Designing a minibinder for a VCBS repeat-containing protein

The surface this binder covers, on a VCBS repeat-containing protein from Rotaria magnacalcarata, consists of the target's first strand and the largely hydrophobic strands and loops around it. All structures and outcomes here come from computation, not from measurement.

Target sequence: MDLVVANRGDNNVGVFLGYGNGFFVSQKTFTAGSASQPNAVAVGDFNNDMLLDIIIANYGINKVGLLLGHGNGLFVDIKMFSIGYGALPFSVSVGDFNNDRKLDFAVSNEGTNNLKIFLQTC

Starting binder: QKLGEPFYSESTYDKKTGIEERIFKQPLSKTDYVTVKLFYKNGILIKKSVEPSSPNYSAVLAN

Backbone model:
């Protein structure tokens, strides 16, 4: 069991690897983008490779960030998706929204007062 | 809580519900932390929660 933290002030995400007993080893940090002000994170396998990935609501830059897992708390360079002018993404929810047994995510936008759903298709 | 230690754990048991609560505090900085709560019934994890000490953070637990 690992811990993932969005550090809004530092524009990064911290990953703490768990011992499995509630204690964590050490933090590794990954940039969420310059001025990103990440407000929320979610974890799951979003590219169906059996490795945990991180979704980031980058409130400050109106984008969703994706960090693909490489195993052992390591993540590749962030991929960014524009979510709309003035969106202000502030939370992420995970679930199987279309009942295809693949994880999807939904991003709540404070600025546009809507929900954007991202379905895993592969 | 131990003086000067940024991390600790605590366990409580509720006889009425049979639920054990284990509480962990993971430091994020000198002043900030995340509180992790794990709830067990009959040795089985039934609920988990995470709460940062400040709204400047958001946190989730991964399996």
């Amino acid at each position: 069991m690992d811990l993932v933290v969005a550090n809004r002030g530092d524009n990064n995400v911290g990953v703490f690897l768990g011992y499995g007993n509630g204690f964590f080893v050490s933090q590794k940090t990954f940039t969420a983008g310059s001025a990103s002000q990440p407000n929320a994170v979610a974890v799951g396998d979003f590219n169906n490779d059996m490795l945990l990935d991180i979704i980031i609501a980058n409130y400050g830059i109106n984008k969703v960030g994706l960090l693909l897992g490489h195993g052992n708390g390591l993540f590749v360079d962030i991929k960014m998706f524009s979510i709309g002018y003035g969106a202000l993404p502030f939370s992420v929810s995970v679930g199987d929204f279309n009942n295809d047994r693949k994880l999807d995510f939904a991003v709540s936008n404070e600025g546009t007062n809507n929900l954007k759903i991202f379905l895993q298709t592969c | 809580q131990k003086l000067g230690e940024p991390f600790y754990s605590e366990s409580t048991y509720d006889k009425k519900t049979g639920i054990e609560e284990r509480i962990f505090k993971q430091p994020l900085s000198k002043t900030d932390y995340v509180t992790v709560k794990l709830f067990y019934k009959n040795g089985i994890l039934i609920k988990k929660s995470v709460e940062p000490s400040s709204p400047n953070y958001s946190a989730v637990l991964a399996n």

The 63-residue binder pairs its fifth strand with the target's first through backbone hydrogen bonds. Each round makes substitutions in the running best, initially this starting binder, and is compared with it.

1. Problem: Binder Ala62, in the fifth strand, bonds to the backbone of target Asp2 and rests against target Asp2 and Val43. What does Ala62Leu do? Solution: Predicted binding is reduced, and the substitution is dropped. The complex cannot be modelled reliably; leucine may be too bulky for close strand pairing here.

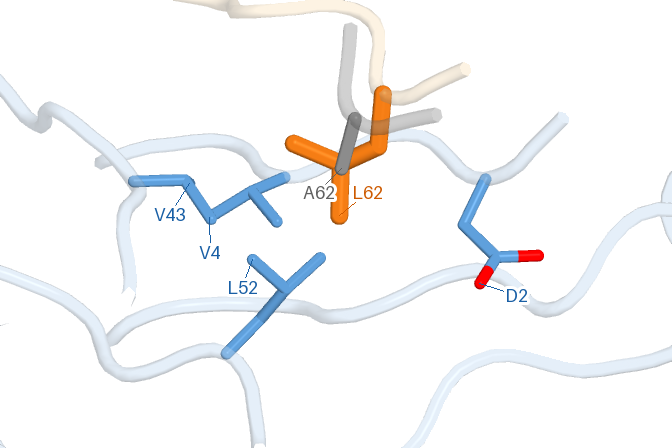
Ala62Leu near target Asp2, Val4, Val43 and Leu52, with the old side chain gray, the new one orange and target residues blue. Only one of the repeated predictions is pictured each time, with dashes for its possible hydrogen bonds; the text follows the consensus of the predictions, so the two can differ.

2. Problem: Binder Leu61, one step back, lies against target Met1 and Leu3. How does Leu61Tyr fare? Solution: It ranks worse and is set aside. Its placement is uncertain, but a rigid ring with a polar tip probably suits these aliphatic neighbours less than leucine does.

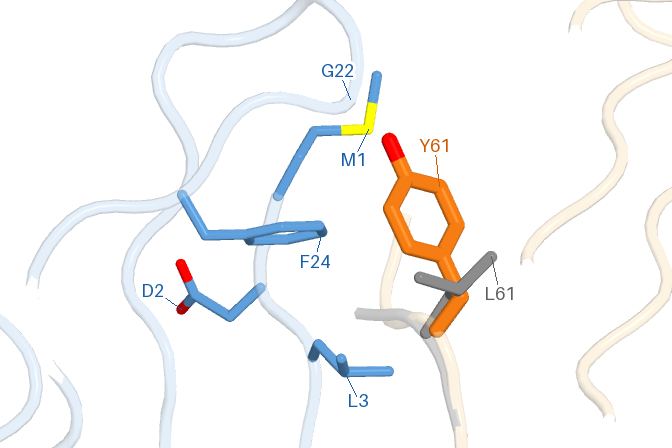
Leu61Tyr near target Met1, Leu3 and Phe24.

3. Problem: Binder Ala59 grazes target Leu3, Val4 and Val5, while terminal Asn63 brushes target Met1 and Leu52. What follows from Ala59Gln with Asn63Thr? Solution: The pair is predicted to bind far worse and is discarded. No dependable complex emerges. Glutamine could crowd the paired strands, though the two effects cannot be separated.

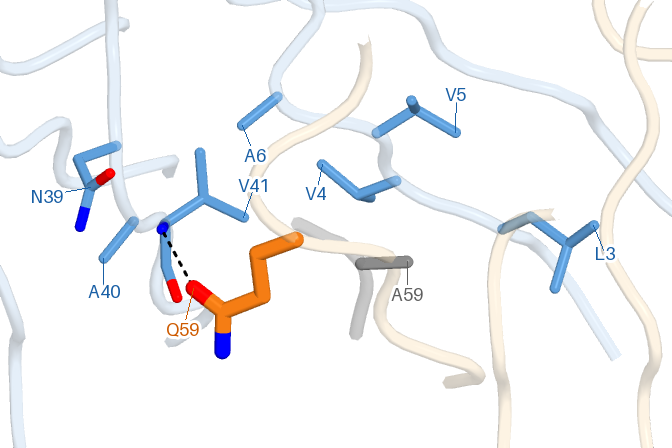
Ala59Gln near target Leu3, Val4 and Val5.

4. Problem: Binder Leu28, in a loop, contacts target Val5 and Phe16. What is the effect of Leu28Phe? Solution: It is predicted to be deleterious, so leucine stays. The binding geometry becomes uncertain, perhaps because a flat ring fits this hydrophobic spot poorly.

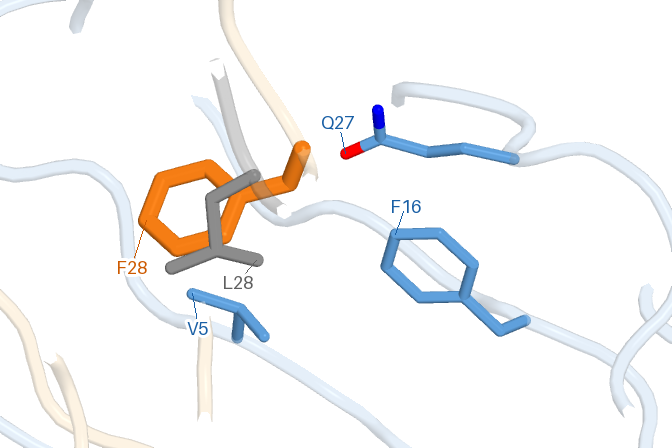
Leu28Phe near target Val5 and Phe16.

5. Problem: Binder Val34, in the third strand, touches target Leu3. Does Val34Met matter? Solution: Predicted binding is essentially unchanged, and valine remains. Methionine reaches target Val5 as well, and binder Asn56 bonds to the backbone of target Gly9, but binder Val60 loses target Val43. These changes may cancel.

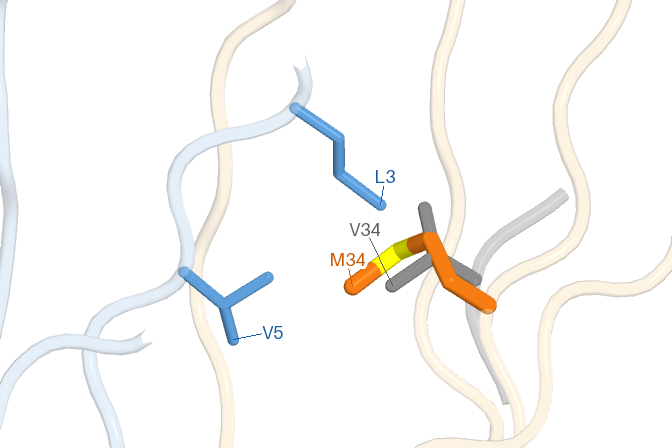
Val34Met beside target Leu3 and Val5.

6. Problem: Binder Ala59 only skims target Leu3, Val4 and Val5. How does Ala59Met alone fare? Solution: It ranks far worse and is dropped, with no trustworthy placement. Since both polar and hydrophobic replacements accompany large setbacks, size is the likely trouble: light contact need not mean spare room.

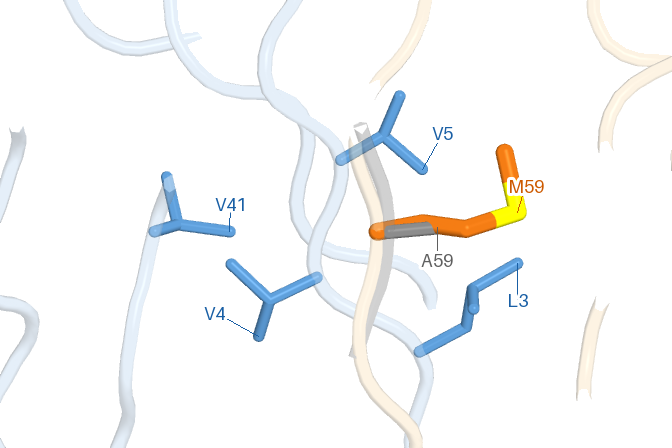
Ala59Met near target Leu3, Val4, Val5 and Val41.

7. Problem: Binder Leu61 covers target Met1 and Leu3. What does Leu61Glu do? Solution: Predicted binding is greatly reduced, so leucine stays. The complex is unresolved; burying a carboxylate among hydrophobic side chains is probably costly.

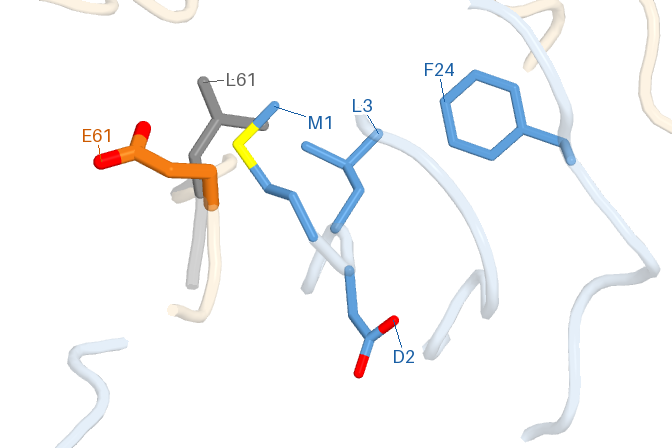
Leu61Glu near target Met1, Asp2 and Leu3.

8. Problem: Binder Gly4, in the N-terminal loop, has no persistent target contact. What comes of Gly4Phe? Solution: It is predicted to bind better and becomes the running best. Phenylalanine has no persistent contact either, but binder Asn56 gains hydrogen bonds to target Asn7 and the Gly9 backbone, and binder Ala62 meets target Leu52. Any benefit seems indirect, and local contacts do not explain it.

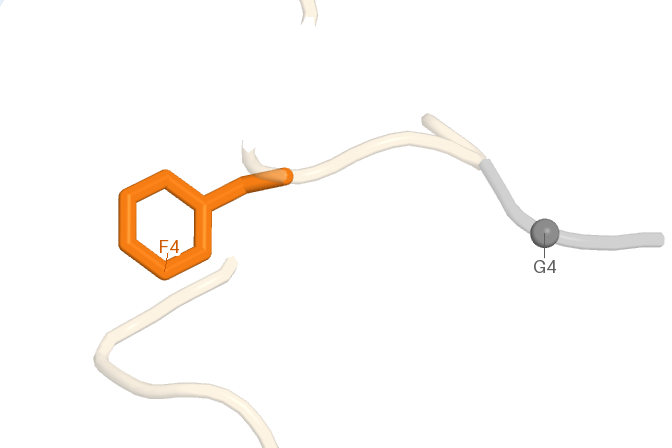
Gly4Phe, with the old binder laid onto the new pose and no target residue close enough to draw.

9. Problem: Binder Gln26, in the second strand, lies across target Leu3, Phe16 and Phe24, and binder Ser58 pairs with the backbone of target Ala6. How do Gln26Tyr and Ser58His fare together? Solution: The pair ranks better, and both are carried forward. Tyrosine contacts target Phe24 and bonds to the target Gly22 backbone. Histidine keeps the pairing, rests on target Ala40 and Val41, and bonds to the latter's backbone. Binder Phe4 now reaches target Phe16 and Phe24, while binder Val34, Asn56 and Val60 lose some contacts. Rings that both pack and hydrogen-bond plausibly help, but neither substitution can be credited alone.

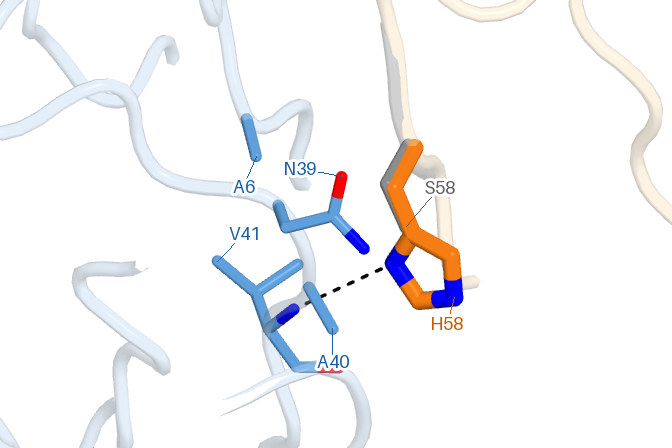
Ser58His beside target Ala6, Ala40 and Val41.

10. Problem: Binder Leu38, in the third strand, rests against target Met1. What about Leu38Phe? Solution: It is predicted to be neutral and is not adopted. Phenylalanine keeps the contact, and binder Lys48 also settles against target Met1. Either hydrophobic shape appears adequate.

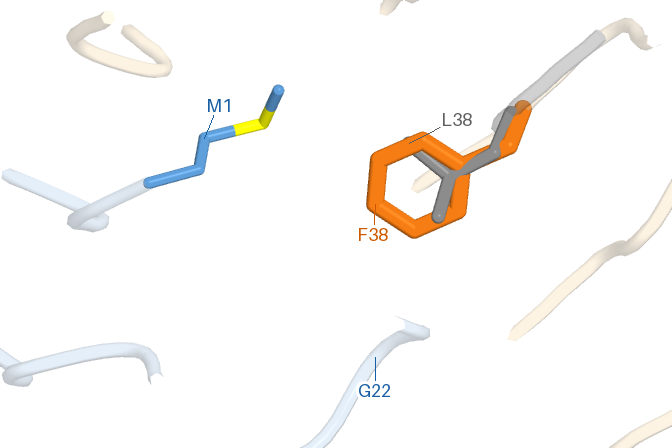
Leu38Phe near target Met1 and Gly22.

11. Problem: Binder Leu61 still sits against target Met1 and Leu3. What does Leu61Asn do? Solution: It is predicted to bind far worse and is discarded, again without a reliable complex. Asparagine is uncharged and near leucine's size, so all three replacements together suggest a need for a nonpolar, aliphatic side chain.

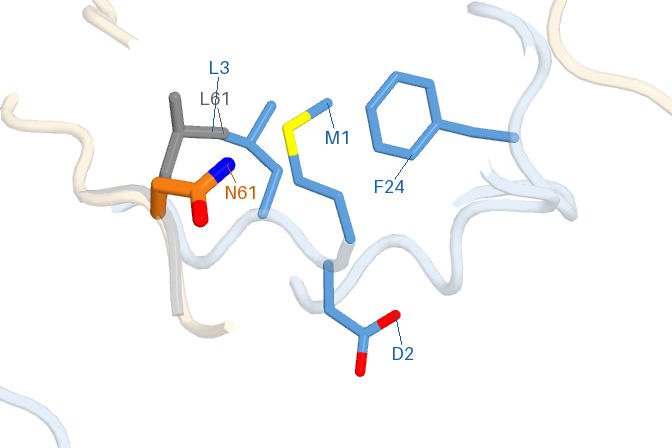
Leu61Asn near target Met1, Leu3 and Phe24.

12. Problem: Binder Phe4 contacts target Phe16, Phe24 and Val25, pairing with the Phe24 backbone; binder Tyr57 lies on target Val5 and Asn7. What follows from Phe4Arg with Tyr57Phe? Solution: The pair ranks far worse and is dropped. Its placement is doubtful. A charge on the aromatic patch could be responsible, as could the missing tyrosine hydroxyl.

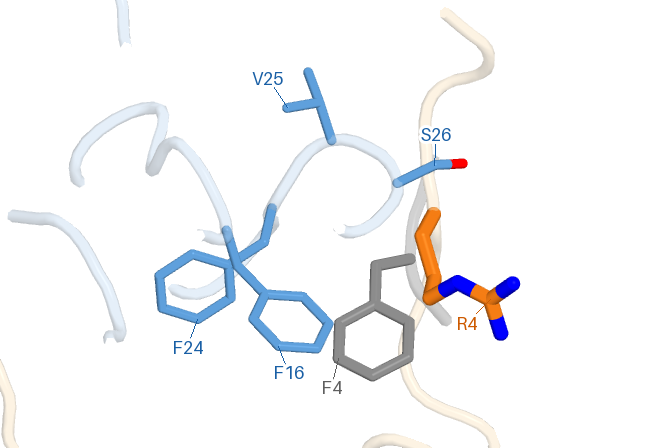
Phe4Arg near target Phe16, Phe24 and Val25.

13. Problem: Binder Phe4 covers that same patch, and binder Tyr26 engages target Gly22 and Phe24. How do Phe4Tyr and Tyr26Ile fare? Solution: Predicted binding is reduced, and neither is kept. Binder Tyr4 merely brushes target Val25. Isoleucine contacts target Leu3, Phe16 and Phe24 but cannot make the Gly22 hydrogen bond. Binder Val34 and Lys48 gain contacts, while binder Asn56 loses its bond to target Gly9. Either substitution may be responsible.

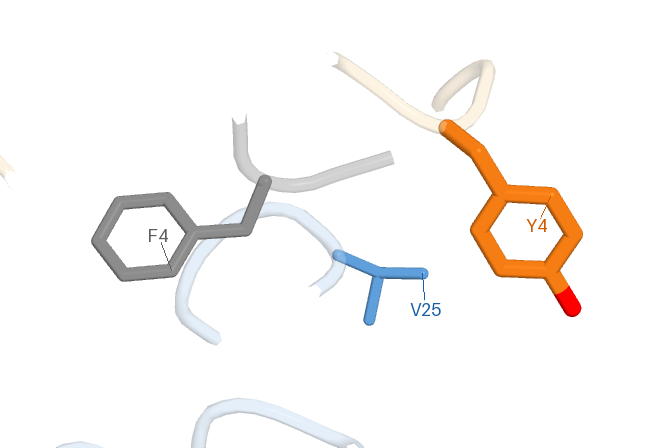
Phe4Tyr near target Val25, with the old binder laid onto the new pose.

14. Problem: Binder Lys48, in the fourth strand, only grazes target Met1. What is the effect of Lys48Pro? Solution: It is predicted to be beneficial and joins the running best. Proline is equally peripheral, but binder Phe4 gains target Ser26 and binder Leu61 gains target Phe24, while binder Asn56 loses its bond to target Gly9. Proline's constrained backbone may subtly reseat the binder.

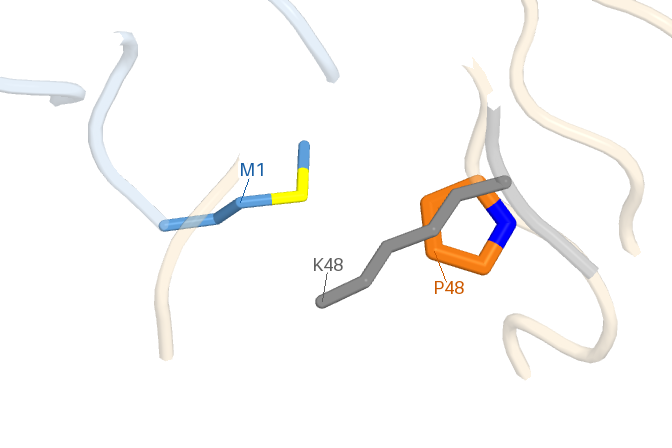
Lys48Pro near target Met1.

15. Problem: Binder Phe4 now touches target Phe16, Phe24, Val25 and Ser26. What does Phe4Glu do? Solution: It ranks far worse, so phenylalanine stays. Glutamate keeps most contacts and the backbone pairing, even adding a hydrogen bond to target Ser26. Binder Leu28 gains target Phe16, and binder Leu61 loses target Phe24. The cost of placing a charge against aromatic rings probably outweighs the new bond.

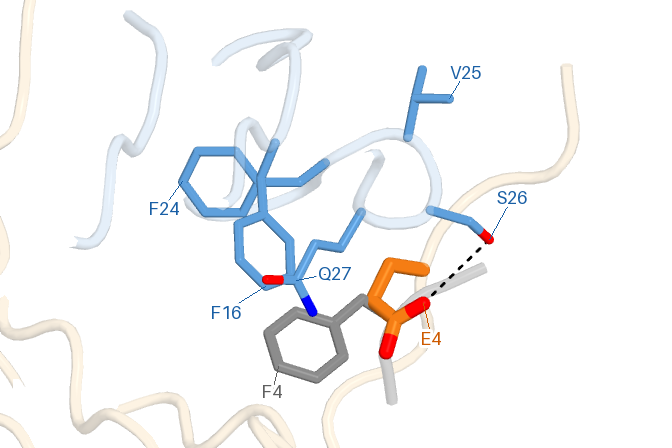
Phe4Glu beside target Phe16, Phe24 and Ser26.

16. Problem: Binder Leu45, in the fourth strand, makes glancing contact with target Met1. How does Leu45Val fare? Solution: Predicted binding is greatly reduced, and leucine remains. Valine has no lasting target contact, but so small a loss does not explain the result; the binder's own packing may be involved.

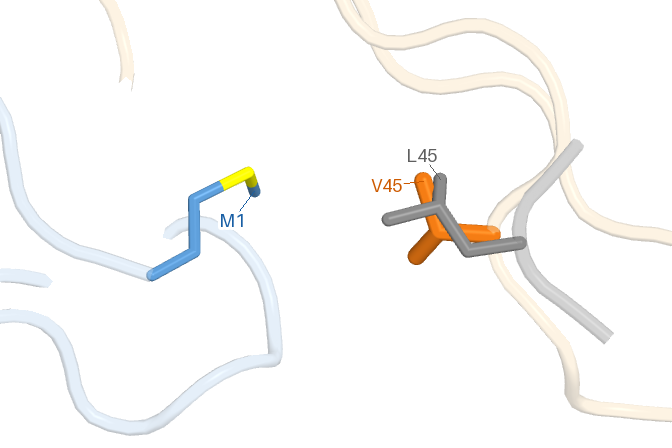
Leu45Val near target Met1.

17. Problem: Binder Tyr26 lies on target Phe24 and bonds to the target Gly22 backbone. What comes of Tyr26Glu? Solution: It is predicted to bind far worse and is discarded. Glutamate lies against target Leu3, Phe16 and Phe24, without the Gly22 bond. Binder Leu28, Val34 and Val36 gain contacts, but binder Gln1 and Lys2 release target Val25 and Ser26. Neutral glutamine and isoleucine occupy this spot in other rounds, so charge is a likely liability.

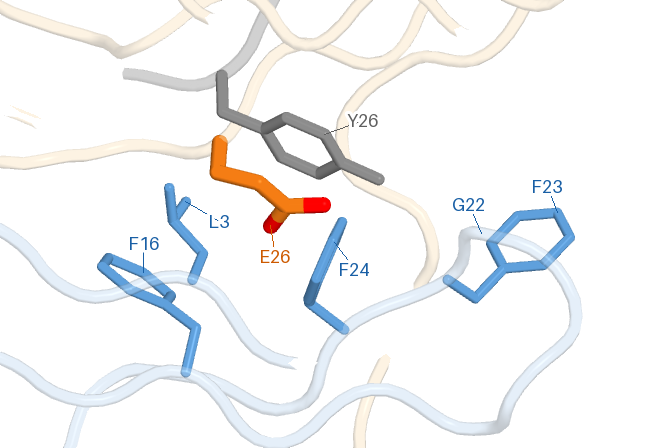
Tyr26Glu beside target Leu3, Phe16, Gly22 and Phe24.

The overall best is the design from round 14, carrying Gly4Phe, Gln26Tyr, Lys48Pro and Ser58His. It ranks far better than the start, with a confidently predicted interface.

Final binder: QKLFEPFYSESTYDKKTGIEERIFKYPLSKTDYVTVKLFYKNGILIKPSVEPSSPNYHAVLAN

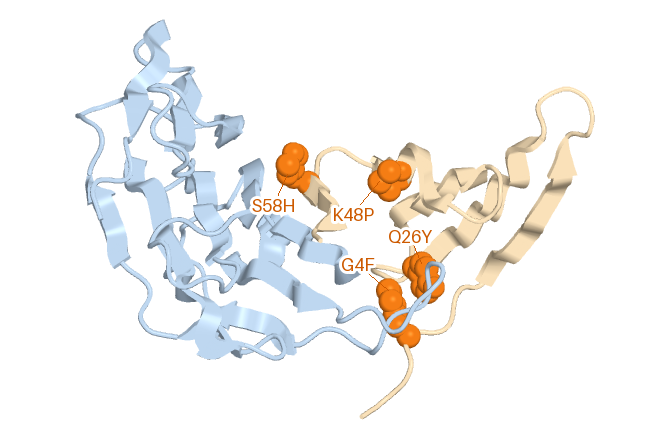
The whole final complex, with the target pale blue, the binder pale orange and side chains that differ from the start as orange spheres.

The predictions favor a binder whose Asn56, His58, Val60 and Ala62 pair with the backbone of target Arg8, Ala6, Val4 and Asp2. Along that binder strand, they favor small alanines at 59 and 62 and leucine at 61, against target Met1, Leu3 and Phe24. Binder Tyr57 and Leu28 cover target Val5.

At target Phe16 and Phe24, they favor uncharged rings: binder Phe4 against both, and binder Tyr26 against the latter, also bonding to target Gly22. Binder His58 adds packing and a hydrogen bond at target Val41, though its benefit is seen only together with Tyr26. At the margins, binder Pro48 and Leu45 are favored for less clear reasons, while binder positions 34 and 38 tolerate the hydrophobic alternatives tried.

In the binder, the predictions argue against extra bulk at 28, 59 and 62, polar groups at 61, and negative charge at 4 and 26, even where a charged side chain keeps or adds contacts.